The starting design was an 88-residue minibinder set against glycerophosphoryl diester phosphodiesterase from Pseudomonadota.

Target sequence: MSNWPYPRIVAHRGGGKLAPENTLAAIDVGAKYGHKMIEFDAKLSKDGEIFLLHDDNLERTSNGWGVAGELNWQDLLRVDAGSWYSKAFKGEPLPLLSQVAERCREHGMMANIEIKPTTGTGPLTGKMVALAARQLWAGMTPPLLSSFEIDALEAAQLAAPELPRGLLLDEWRDDWRELTARLGCVSISSQS

Starting binder: MAKWRLDLTIPFFGQKLSDGKVVDVGTVTLEDEDKQEILFDQQVVVPKDGKPVDVSQAGDGGEDLSDAVVLTEDQTDDLLKKLFKLVK

All structures and outcomes here were predicted by computation, not measured. The binder's first strand paired with a target strand, with backbone hydrogen bonds from binder L8, I10 and F12 to target S190, I188 and V186. Its helix laid D77, L80, K81 and F84 around target W172 and W176, while its fourth strand reached target R8, I9 and H35. Each variant was built on the best design so far, called the template.

## Variant 1: K35->L

K35->L was annotated as strongly reducing predicted affinity. This loop lysine had only grazed target L18, yet with leucine the binder could not be placed reliably. So light a contact did not explain the loss.

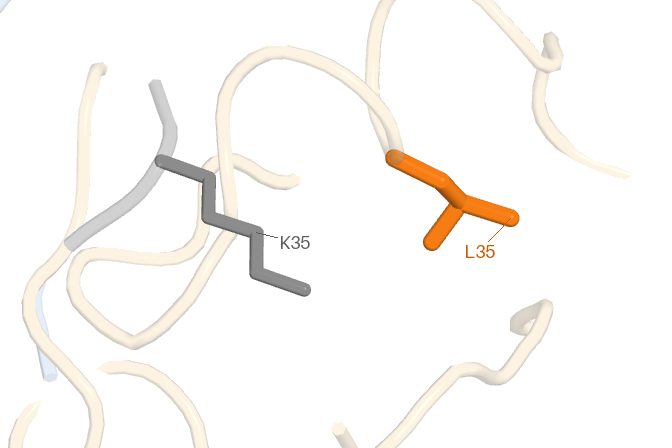
K35->L on the earlier pose, with the old side chain gray and the new one orange; target residues, blue in close-ups, are too distant to appear. Throughout, dashed lines are the polar contacts of just the one model drawn; a bond that most other predictions lack is treated as absent in the text.

## Variant 2: D34->W

The thing to know about D34->W was that it greatly weakened the modelled interaction. The loop aspartate had lightly brushed target K17 and L18, and the variant had no dependable pose. Losing a negative charge near that lysine may have mattered.

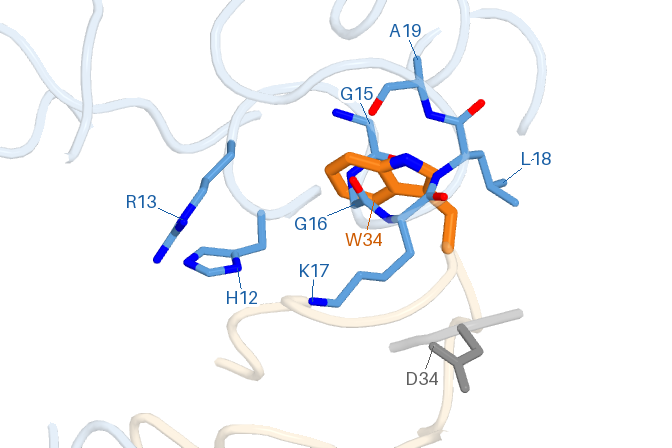
D34->W on the earlier pose, near target H12, K17 and L18.

## Variant 3: F12->I/L80->A/V87->A

The F12->I/L80->A/V87->A variant looked like a worse binder than the template in prediction. Binder F12 had reached from its loop to target W176, T180 and C185 through I188, whereas isoleucine met only V186. On the helix, A80 kept target W172 but lost W176, and A87 still touched S192. Reduced hydrophobic coverage was a plausible cause, though no swap was isolated.

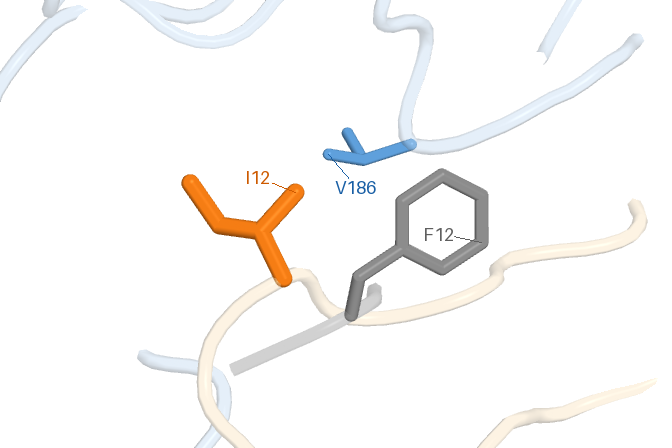
F12->I beside target V186, with the old binder laid onto the new pose.

## Variant 4: D34->V

Given D34->V, the model expected sharply diminished binding. The light contact with target K17 and L18 again gave way to an uncertain pose. Since small and large hydrophobic residues both fared badly, loss of the aspartate seemed a likelier cause than bulk.

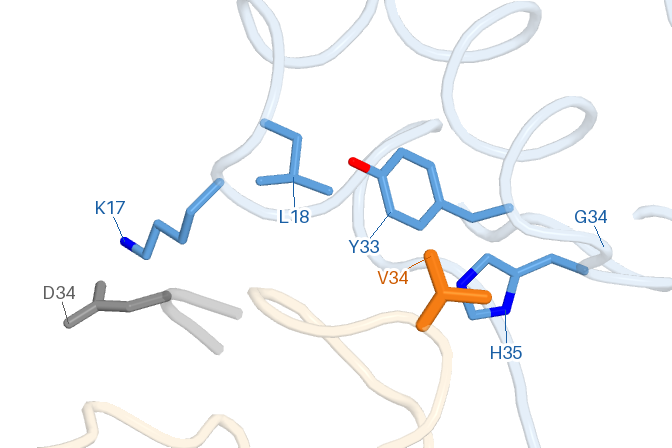
D34->V on the earlier pose, near target K17, L18 and H35.

## Variant 5: L6->K

The computed annotation for L6->K was strongly affinity-reducing. This first-strand leucine had only skimmed target S190 and S192, but lysine left no trustworthy placement. The charge may have disturbed the strand's packing; the contacts did not settle it.

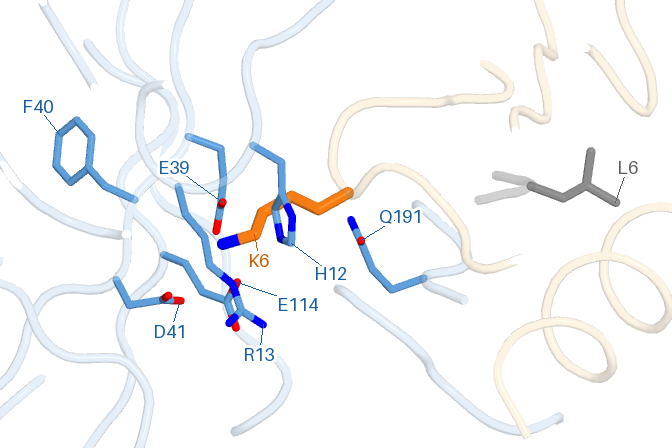
L6->K on the earlier pose, near target H12, E39 and Q191.

## Variant 6: W4->L

The main point about W4->L was that it strengthened the predicted interaction. Binder W4 had made no lasting contact, while L4 formed backbone hydrogen bonds with target S192. The strand pairing slid by two residues, putting binder L6 opposite target S190 and binder I10 opposite target V186. The smaller side chain probably made room for this register, and the variant became the template.

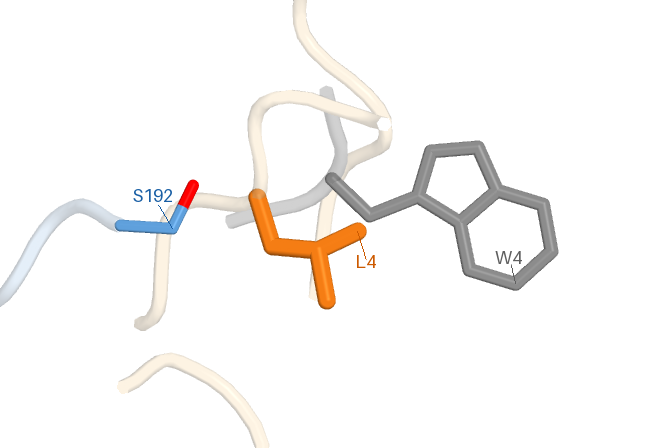
W4->L beside target S192, with the old binder laid onto the new pose.

## Variant 7: L6->K/Q36->D

As modelled, L6->K/Q36->D looked like a poorer binder than the template. Fourth-strand Q36 had rested on target I9 and hydrogen-bonded to H35; the shorter aspartate only brushed target G15, G16 and L18. Binder K6 paired with target S192 instead of S190 as the strand slipped back to its starting register. Either swap could have been responsible.

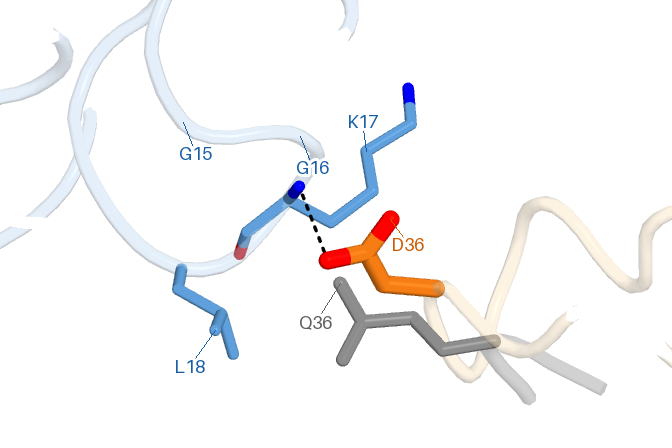
Q36->D near target G15 through L18, with the old binder laid onto the new pose.

## Variant 8: D77->G

With D77->G, binding was expected to diminish. The helix aspartate had hydrogen-bonded to target W176 and formed a salt bridge with R177. Glycine, lacking a side chain, lost both and scarcely reached target W172. The strand also reverted to its starting register, suggesting that this polar anchor steadied the whole pose.

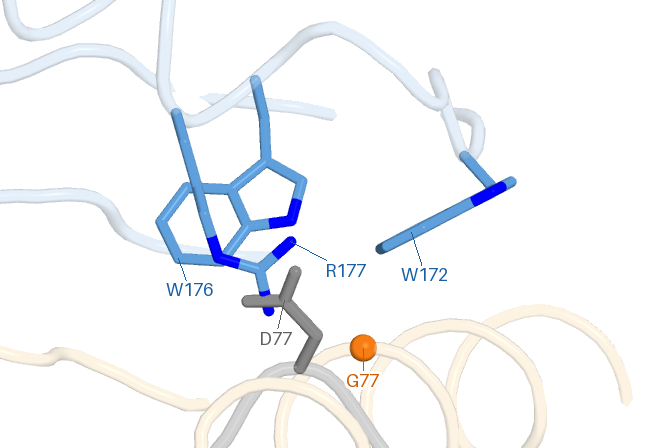
D77->G with target W172, W176 and R177.

## Variant 9: I10->V/D41->Y

I10->V/D41->Y was annotated as a large loss of predicted affinity. Binder I10 had paired with target V186, and fourth-strand D41 had formed a salt bridge with target R8. The variant found no reliable pose. Tyrosine could not supply that charge, a possible cause that this pair alone could not establish.

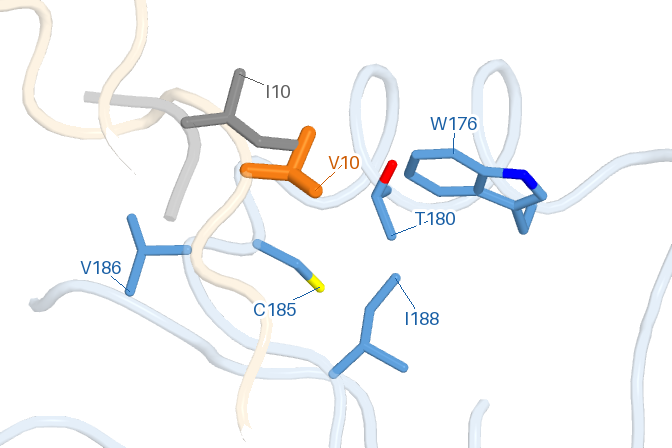
I10->V with target W176, T180, V186 and I188.

## Variant 10: I10->V/G62->D

The thing to note about I10->V/G62->D was that it left the computed interaction about the same. Binder V10 kept the backbone bond to target V186, and loop position 62 made no stable contact either way. Valine's tolerance here pointed toward D41->Y as the earlier problem. The template was unchanged.

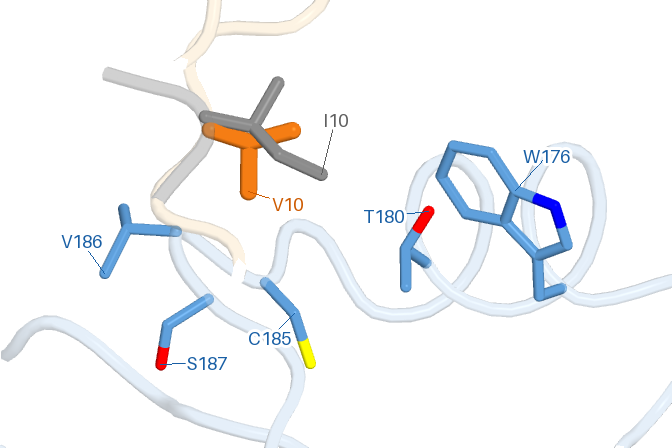
I10->V with target W176, T180, V186 and S187.

## Variant 11: Q36->Y

The Q36->Y variant looked like a far worse predicted binder than the template. Glutamine had fitted against target I9 and H35, whereas tyrosine left the placement uncertain. Together with the aspartate variant, this suggested a preference for a flexible, neutral hydrogen-bonding side chain.

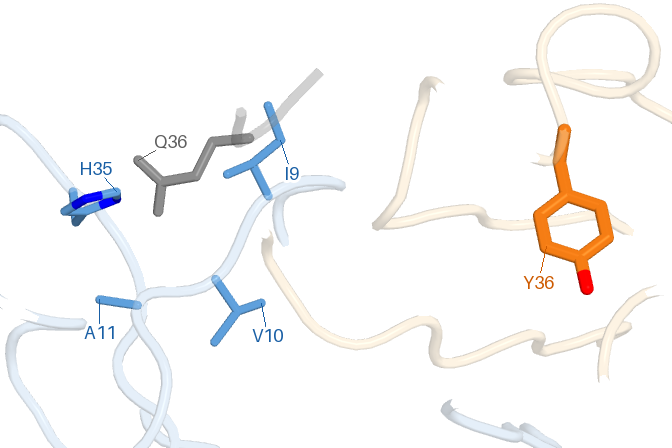
Q36->Y on the earlier pose, near target I9, V10, A11 and H35.

## Variant 12: F12->Q/E31->I

Given F12->Q/E31->I, the model expected improved binding. Binder F12, by now lying against target M1 and S2, lost those contacts as glutamine. Third-strand E31 had only grazed target R8 and I9; isoleucine settled against I9, and nearby binder T29 gained target R8. Better hydrophobic matching may have helped, although neither swap was tested alone. Both were carried forward.

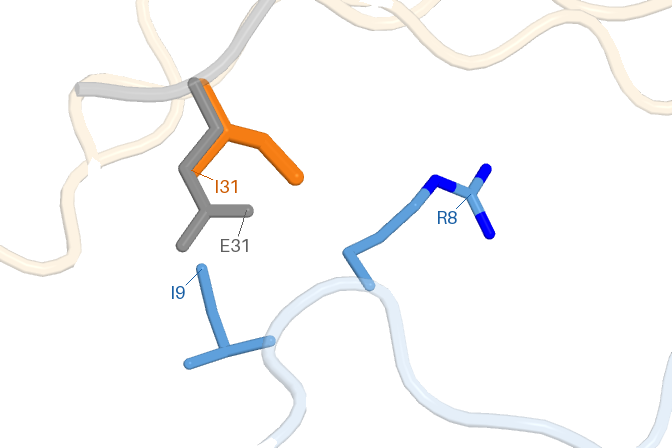
E31->I with target R8 and I9.

## Variant 13: K3->N

The predicted annotation for K3->N was roughly affinity-neutral. Both side chains at this loop position only brushed target S192, so the charge appeared dispensable. The swap was not kept.

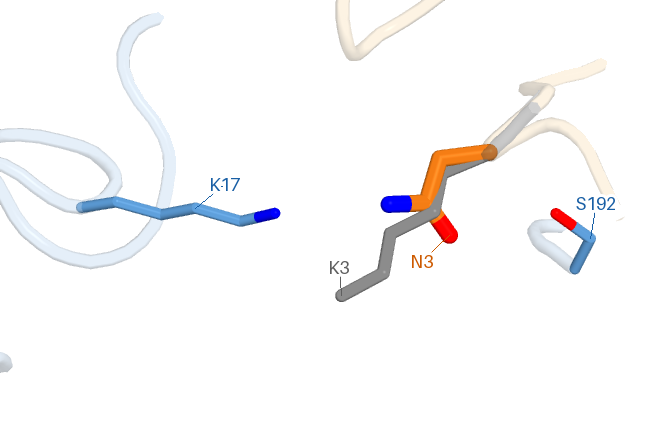
K3->N with target K17 and S192.

## Variant 14: E33->H/K81->E

The key point about E33->H/K81->E was that it weakened the modelled interaction. Binder loop position 33 traded a faint touch on target Q191 for contact with H12. On the helix, E81 still lay against target W172 but brought a negative charge close to D174. Repulsion was a reasonable explanation, though the histidine could have contributed.

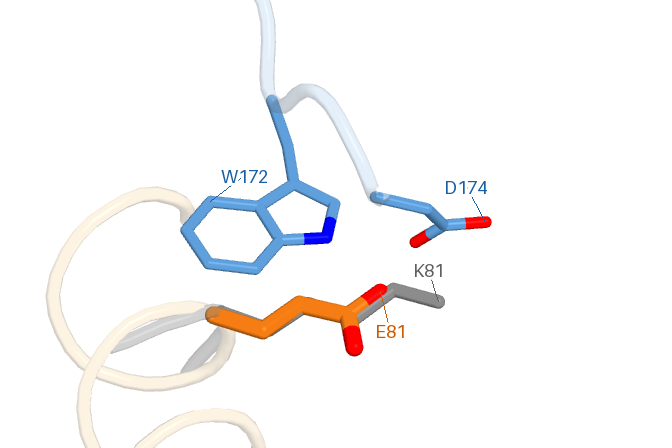
K81->E with target W172 and D174.

## Variant 15: F13->D/G26->Y/T76->L

In prediction, F13->D/G26->Y/T76->L looked like a far better binder than the template. Third-strand G26 had made no sustained contact, while tyrosine lay against target W176 and hydrogen-bonded to R177. Binder loop position 13 gave up target A181, and helix position 76 remained marginal near target R177. Binder I10 also gained packing against target T180 and V186. Tyrosine's ring and hydroxyl plausibly suited the tryptophan and arginine patch, but its share could not be separated. All three swaps entered the template.

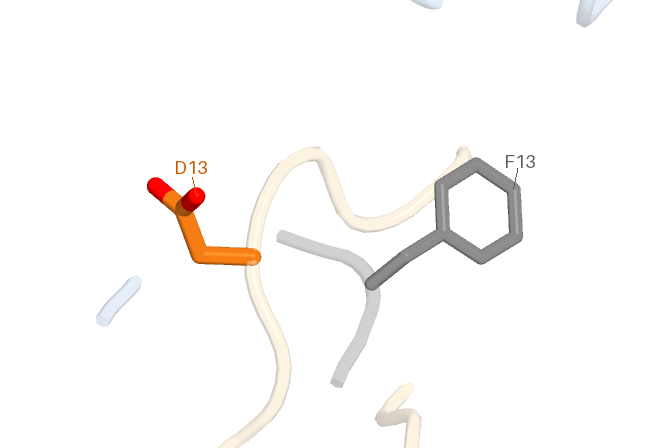
F13->D with the old binder laid onto the new pose and no target residue near enough to draw.

## Variant 16: L80->V/K81->G

With L80->V/K81->G, the model expected diminished binding. Binder V80 kept target W172 but no longer reached W176. Glycine lost the salt bridge from binder K81 to target D174 and most of its contact with W172. Binder Y26 also lost target W176, suggesting that shorter helix side chains loosened the whole patch.

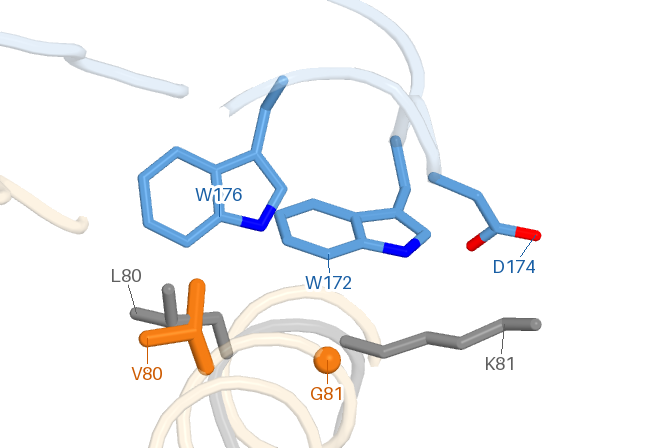
L80->V/K81->G with target W172, D174 and W176.

## Variant 17: F84->E

F84->E was annotated as reducing predicted affinity. The helix phenylalanine had covered target L169 through W172 and S190. Glutamate kept W172 and hydrogen-bonded to S190, apparently too little to replace a broad ring, especially beside the target's acidic D170 and E171.

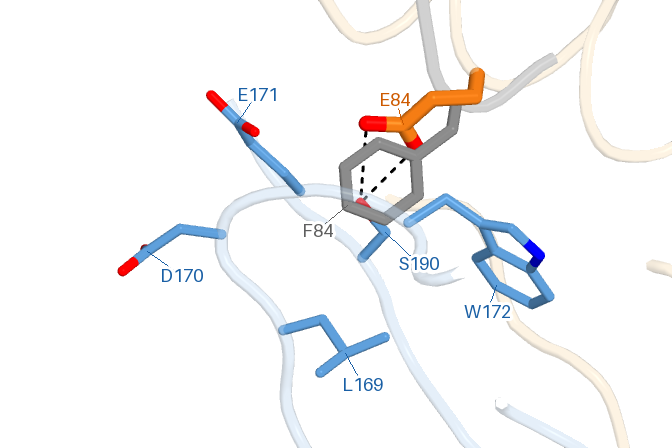
F84->E with target L169, D170, E171, W172 and S190.

## The resulting design

The best design was variant 15, predicted to bind far better than the start and carrying W4->L/F12->Q/F13->D/G26->Y/E31->I/T76->L.

Final binder: MAKLRLDLTIPQDGQKLSDGKVVDVYTVTLIDEDKQEILFDQQVVVPKDGKPVDVSQAGDGGEDLSDAVVLTEDQLDDLLKKLFKLVK

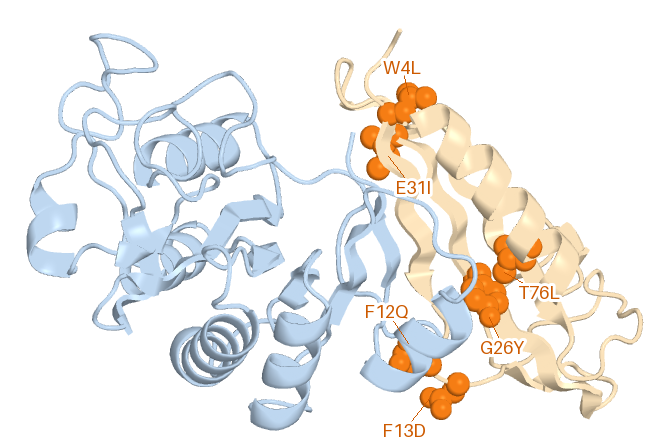
The final complex, with the target pale blue, the binder pale orange and side chains that differ from the start as orange spheres.

The predictions favored a binder strand running along target V186 to S192, held by the backbones of binder L4, L6, L8 and I10. Leucine was preferred to tryptophan at position 4 and to lysine at 6, while valine was tolerated at 10.

Around target W172 and W176, they favored substantial hydrophobic or aromatic side chains, as in binder Y26, L80 and F84. Complementary charges flanked this patch, with binder D77 facing target R177 and binder K81 facing target D174. Elsewhere, the favored designs kept binder D34 near target K17, binder D41 against target R8 and binder Q36 against target I9.

The predictions argued against hydrophobic replacements at binder 34 and 35, tyrosine at 36, glycine at 77 and glutamate at 84. With less certainty, because the swaps came in combination, they also disfavored shortening binder L80 or K81, reversing the charge at 81 and removing the acid at 41.